# Substitutions in a minibinder against a bS18 alanine N-acetyltransferase

The target was the [ribosomal protein bS18]-alanine N-acetyltransferase from Secundilactobacillus: MAAELTFQLLTVEEKRQNQLPKQIYQIADAAYPAGSPWKVQAFRSELNRPDSQYLVARQGKQLVGFLAATQVLDQVDITNVAVLPNVQRQHVGTQLFQTWFATLEQGNQVFLEVRQSNQKAIGLYQSLGFARIGERKNYYRDPEEDAILMMKQV

The starting design was an 89-residue minibinder: SLLERLRNGLFLNDEEYREIQELREEHIIKKTKEGLKELDSIKDPKEFAKLVEKLSIALSVMKKMSNRKELYKKFKKLLEKKVKEAEQQ

Predicted complex (target, then binder):
Amino acid sequence: MAAELTFQLLTVEEKRQNQLPKQIYQIADAAYPAGSPWKVQAFRSELNRPDSQYLVARQGKQLVGFLAATQVLDQVDITNVAVLPNVQRQHVGTQLFQTWFATLEQGNQVFLEVRQSNQKAIGLYQSLGFARIGERKNYYRDPEEDAILMMKQV
Amino acid sequence: SLLERLRNGLFLNDEEYREIQELREEHIIKKTKEGLKELDSIKDPKEFAKLVEKLSIALSVMKKMSNRKELYKKFKKLLEKKVKEAEQQ
């Protein structure tokens, strides 16, 4: 039997564990085509922010995905979402978002940026209730690309 | 307002995106001020503590906003005062 998928919003104490930034980096590095957008220390810095939220997906004891955001009152910004390729067919990305939305209060506004070319991600976000609200020119590097700004009202 | 344009489906160019960031900061300041007033009305200690925690996070973000140092100090002192008053009751 395959190990069960579990989802957990990390506590402040859990976010501060020494090994966690490297584990998060490894998921992002494996999930993004160009590798992780952030170095390990950037993830460590975000994990230490009092406004950060990390929802993790595990298969058994193994971290297989995460959703990272910052929240200040009713303003929420998704910073990174990554799922290991070997579990992507199990809809882990959708379950990360749905589990995370259940932790948010009605009226929260959730923002994200996504590469203009990433039509699969844009399609997923639209199915989750995000709407395209604008763009940022040359926001991304390697290659240079515009970002699409999307927003969901919870 | 910019929020009304977003609700009507208008796209934002780069200048309008910068305006969103400013409006989101003003929104956070407004909600923090409202939250500080709401503390006066909360009788449940658990709900009071929850709002204090949310306001403390908002203040940590306000501390980093450009040209908002005096406002941050004012709101921080007000939060500390309201917490002390609640502990004395």

The site spanned target strands carrying Val72, Gln75, Asp77, Phe111 and Arg132 to Arg136, and loops carrying Asp51, Leu73, Asp74 and Glu105. The binder approached it with three helices and a loop. Every structure and binding effect described here was predicted by computation, not measured.

Each variant was compared with the baseline, the best design up to that point. Substitutions always refer to the binder.

## p.Leu10Ile, p.Leu12Ile and p.Arg24Lys

Predicted affinity decreased with this combination. In helix 2, binder Arg24 had formed a salt bridge with target Asp77, hydrogen-bonded to Gln75 and rested against Phe111. Lysine, which lacks arginine's flat guanidinium group, kept only the salt bridge. The binder's loop also lost its backbone hydrogen bond from position 12 to target Glu135, while position 10 still only grazed Ile133. Either loss could have contributed.

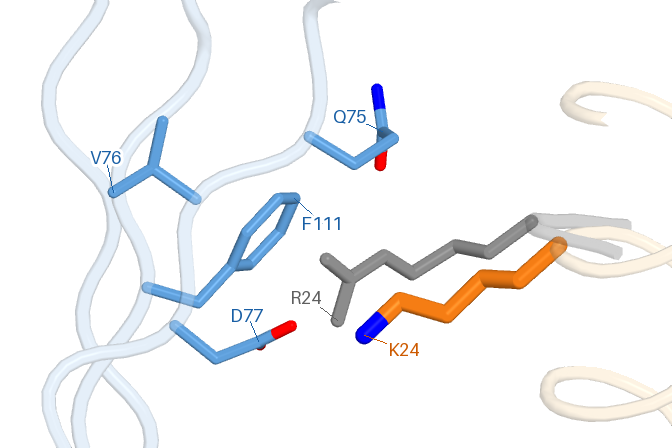
The p.Arg24Lys substitution near target Gln75, Asp77 and Phe111, with the old side chain gray, the new one orange and target residues blue. Dashes in these pictures mark polar contacts in a single prediction; only those that persist from model to model count as bonds in the text.

## p.Arg7Lys

This substitution was predicted to be tolerated, with no real gain. Binder Arg7, in helix 1, had only brushed target Gln153, and lysine found no lasting partner. There was apparently little to lose, and the starting design remained the baseline.

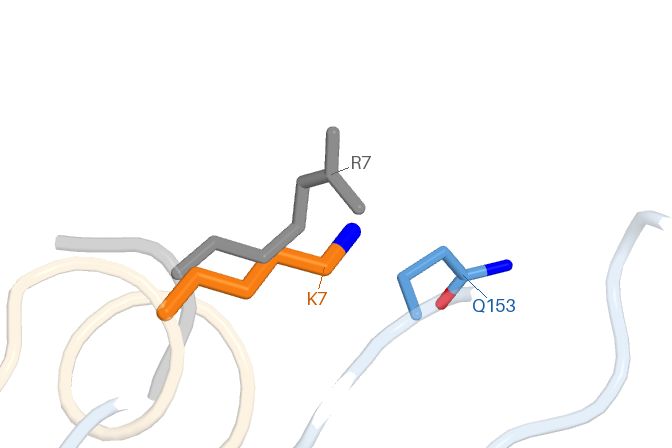
The p.Arg7Lys substitution beside target Gln153.

## p.Leu6Phe, p.Tyr17Glu and p.Val61Leu

This variant was far less likely to bind, by the model. Binder Leu6 had leaned on target Ile133, and Tyr17 had hydrogen-bonded to Glu113 and Arg136 while lying against Arg136 and Leu149. Neither replacement held a contact, although Leu61 in helix 3 still met target Val72. The binder moved, and its hydrogen bond to target Gln75 passed from Arg24 to His27. Losing the tyrosine was a plausible cause, but was not isolated here.

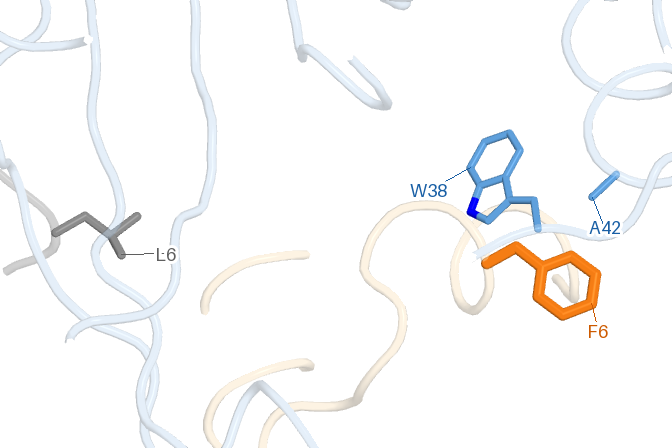
The p.Leu6Phe substitution with target Trp38 and Ala42, the old binder laid onto the new pose.

## p.Arg24Tyr, p.Ile28Phe and p.Thr32Glu

These helix 2 substitutions were predicted to be severely damaging. Before them, binder Arg24 had bridged to target Asp77, Ile28 had touched Val72, and Thr32 had sat at the edge of Leu73. Afterwards the model could not place the binder reliably, so there were no new contacts to interpret.

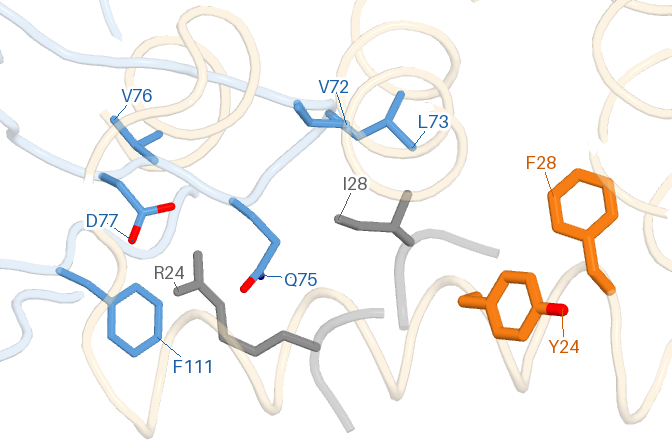
The p.Arg24Tyr and p.Ile28Phe substitutions laid onto the earlier pose, near target Val72, Leu73, Gln75, Asp77 and Phe111.

## p.Phe11Trp

Predicted affinity was essentially unchanged. Binder Phe11, in the loop, had no persistent partner, whereas the larger tryptophan reached target Gly134, Glu135 and Ile148. Elsewhere, binder Tyr17 lost its hydrogen bond to target Glu113, and Lys64 was no longer near the like-charged target Arg49. These effects may have cancelled, and the substitution was not kept.

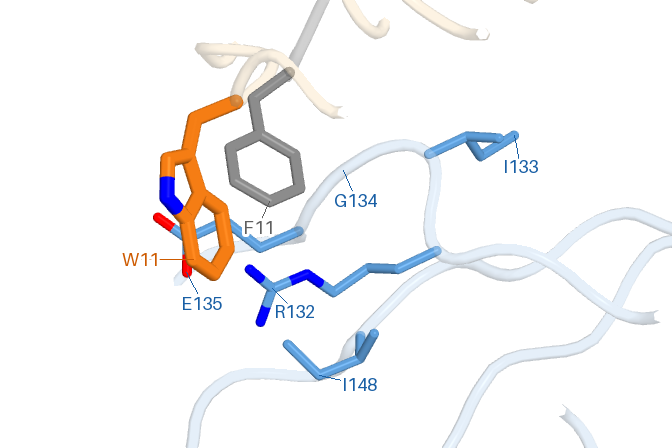
The p.Phe11Trp substitution beside target Arg132 to Glu135 and Ile148.

## p.Arg24Glu

This charge reversal was expected to reduce affinity sharply. The arginine's links to target Gln75, Asp77 and Phe111 all disappeared, and the binder settled differently. Glutamate would bring a negative charge toward Asp77, so repulsion probably added to the cost of the missing contacts.

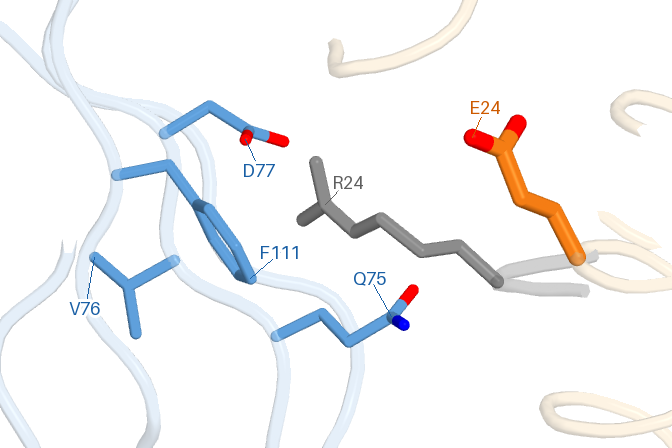
The p.Arg24Glu substitution near target Gln75, Asp77 and Phe111.

## p.Ile57Glu

The variant was far inferior by the score. Binder Ile57, in helix 3, had lain against target Asp51, and with glutamate no trustworthy arrangement of the complex emerged. A likely explanation was that a nonpolar contact had been traded for one carboxylate next to another.

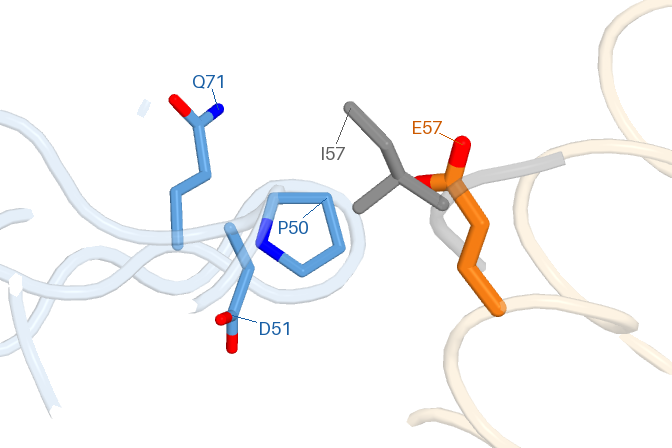
The p.Ile57Glu substitution near target Pro50, Asp51 and Gln71.

## p.Tyr17Gln

Predicted affinity decreased. Glutamine only skimmed target Arg136 and Lys137, without tyrosine's hydrogen bonds to Glu113 and Arg136 or its contact with Leu149, and the binder changed position. Glutamine can form hydrogen bonds too, so the ring's reach and broad surface seemed to matter.

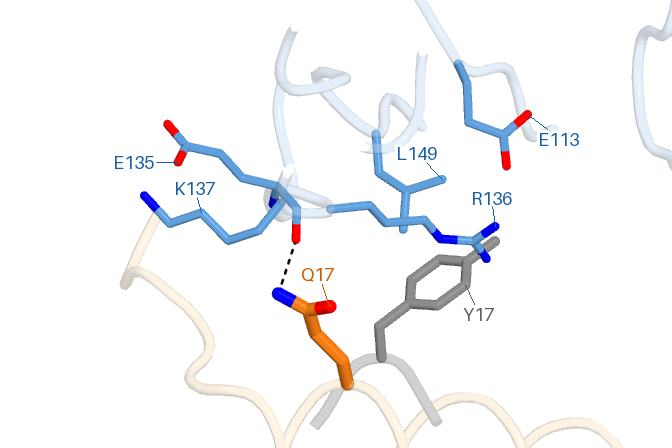
The p.Tyr17Gln substitution among target Glu113, Glu135, Arg136, Lys137 and Leu149.

## p.Arg24Met

This substitution was predicted to be highly damaging. Methionine made only glancing contact with target Gln75 and replaced none of the interactions with Asp77 or Phe111. Binder Tyr17 also let go of target Glu113. Since methionine is long but uncharged, the result suggested that position 24 needed arginine's charged, hydrogen-bonding tip as well as its length.

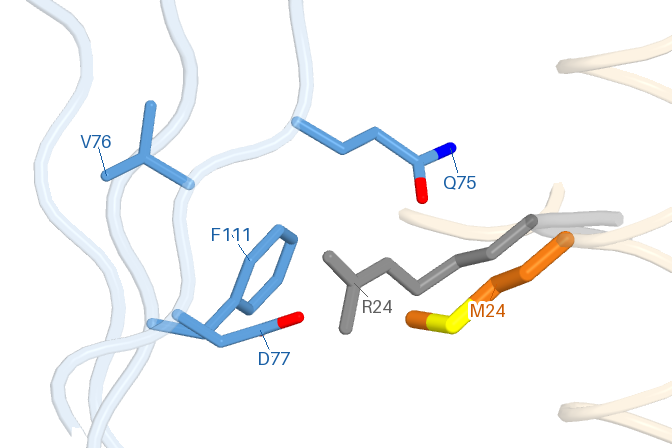
The p.Arg24Met substitution near target Gln75, Asp77 and Phe111.

## p.Lys54Glu

By the model, this variant was less likely to bind. Binder Lys54, in helix 3, had formed a salt bridge with target Glu105. Glutamate could not pair with another acid and kept only a faint contact with target Leu73. The lost charge pairing probably explained the decline, and the starting design stayed as the baseline.

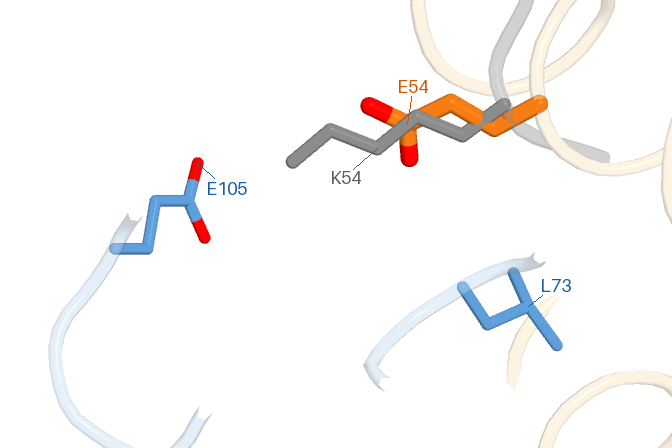
The p.Lys54Glu substitution with target Leu73 and Glu105.

## p.Leu12Asp

This loop substitution was predicted to be advantageous, and it became the new baseline. Binder Leu12 had shared a backbone hydrogen bond with target Glu135, whereas aspartate had no stable contact at all. The binder repositioned, bringing its Arg5 against target Tyr139 and its Lys31 against Asp74.

Binder Leu6 left target Ile133, Tyr17 lost its bond to Glu113, and Lys64 drew away from the positive Arg49. The aspartate's own contacts did not explain the gain, which may have come indirectly from the new placement.

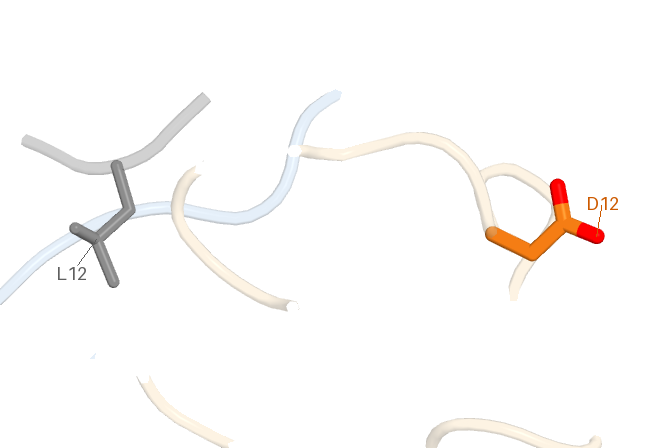
The p.Leu12Asp substitution, with the old binder laid onto the new pose and no target residue close enough to draw.

## p.Leu6Phe, p.Asp14Phe and p.Arg24Ala

Predicted affinity fell steeply from the new baseline. Position 6 was out of contact before and after. Phe14 lost the hydrogen bond that binder Asp14 had made to the target's Lys137 backbone, and Ala24 was too short for arginine's partners. As the binder moved, its Tyr17, His27 and Ile28 also lost packing, although Val61 reached target Asp51. The result fitted the other Arg24 replacements without isolating that position.

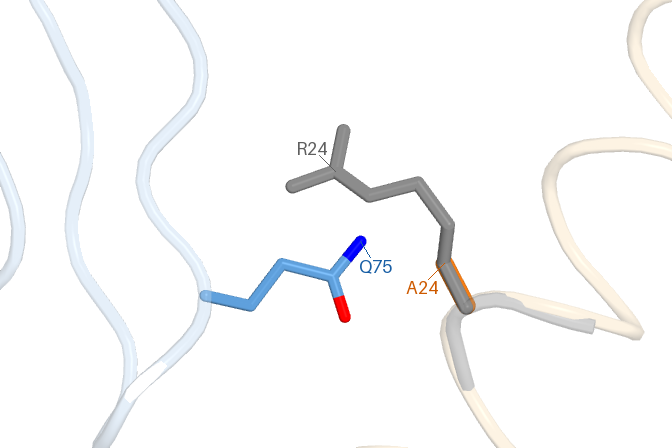
The p.Arg24Ala substitution near target Gln75, the old binder laid onto the new pose.

## p.Glu4Val, p.Arg24Leu and p.Val61Glu

Together these were expected to reduce affinity greatly. Val4 gave up the salt bridge that binder Glu4 had formed with target Arg49 in this baseline. Leu24 scarcely reached target Gln75 and lost Asp77 and Phe111. Glu61 stayed against target Val72, setting a charge beside a nonpolar side chain, and binder Arg5 left Tyr139. Any of the substitutions could have contributed.

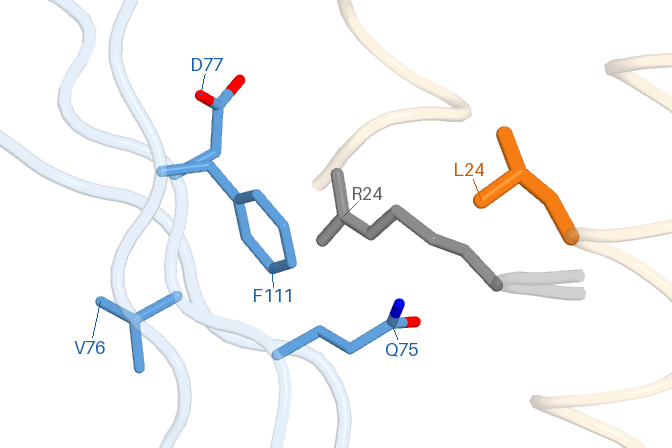
The p.Arg24Leu substitution near target Gln75, Asp77 and Phe111.

## p.Leu2Tyr, p.Glu16Asp and p.His27Ile

This combination was markedly inferior by the score. Binder Leu2 had touched target Glu113, and Glu16 had touched Gly134 while close to the like-charged Glu135. Neither replacement stayed in contact. Ile27 still met target Gln75 but could not supply histidine's hydrogen bonds to Asp74 and Gln75.

In the altered placement, binder Asp14 and Arg24 lost their hydrogen bonds too. A new salt bridge from binder Lys31 to target Asp74 evidently did not compensate, and the p.Leu12Asp design remained the baseline.

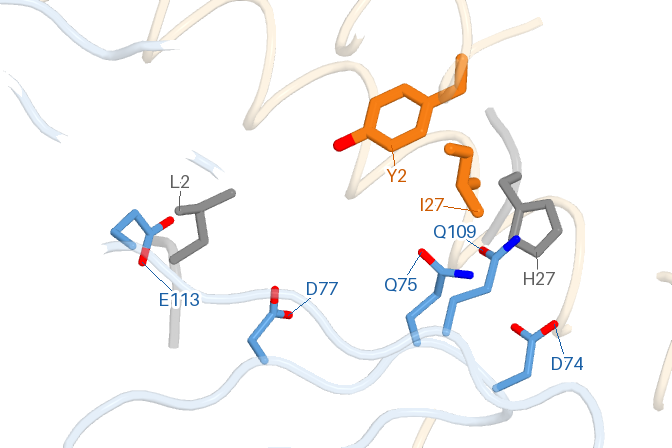
The p.His27Ile and p.Leu2Tyr substitutions with target Asp74, Gln75, Asp77, Gln109 and Glu113.

## p.Leu2Phe, p.Arg7Leu and p.Asp14Gly

Predicted affinity increased, and the combination was kept. Binder Phe2 lay against target Gln109, whereas leucine had met Glu113. Position 7 stayed clear of the target, and Gly14 gave up the hydrogen bond to the Lys137 backbone. The binder adjusted its position, so that its Glu16 hydrogen-bonded to the target's Glu135 backbone while Arg5 and Lys31 lost their contacts. The new aromatic contact or glycine's flexibility may have helped, but neither was tested alone.

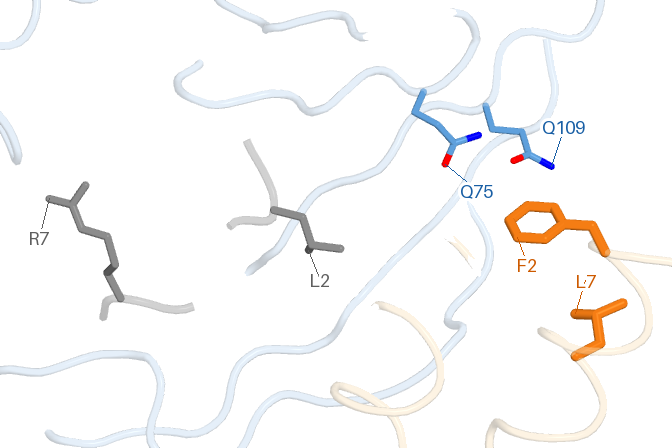
The p.Leu2Phe and p.Arg7Leu substitutions with target Gln75 and Gln109, the old binder laid onto the new pose.

## The final design and what the target wants

The best design carried p.Leu2Phe, p.Arg7Leu, p.Leu12Asp and p.Asp14Gly. It was far superior to the start by the score, and its interface was modelled with confidence.

Its sequence was: SFLERLLNGLFDNGEEYREIQELREEHIIKKTKEGLKELDSIKDPKEFAKLVEKLSIALSVMKKMSNRKELYKKFKKLLEKKVKEAEQQ

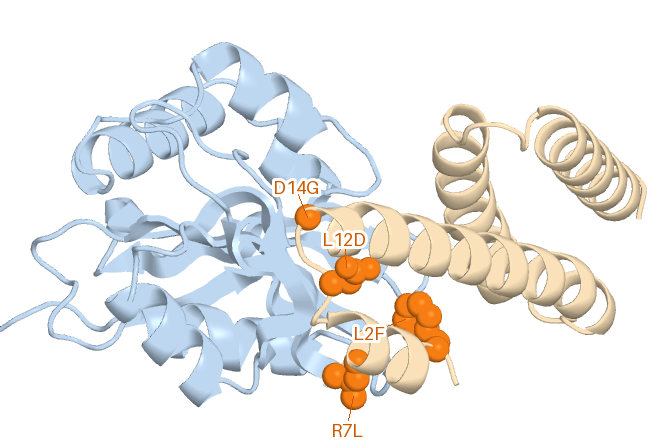
The whole final complex, with the target pale blue, the binder pale orange and side chains differing from the start as orange spheres.

Above all, the predictions favored arginine at binder position 24, where it engaged target Asp77, Gln75 and Phe111. Every variant that replaced it fared worse. They also favored tyrosine at 17 against target Arg136, a positive side chain at 54 facing Glu105, and a nonpolar one at 57 beside Asp51 and Val72. Binder His27, hydrogen-bonded to target Asp74, looked worth keeping, though it was only changed in combination.

Nonpolar binder residues filled out the modelled interface: Phe2 at target Gln109, Leu10 and Ile20 at Ile133, Ile28 at Gln75, Ala58 at Leu73 and Val61 at Val72. Their individual contributions were not established.

The predictions argued against acidic side chains at binder positions 24, 54 and 57, all of which faced target carboxylates, and against giving up the ring at 17. The room for improvement lay in the binder's first helix, the loop and the start of helix 2, where the favored changes came with a repositioned binder that still held its central contacts.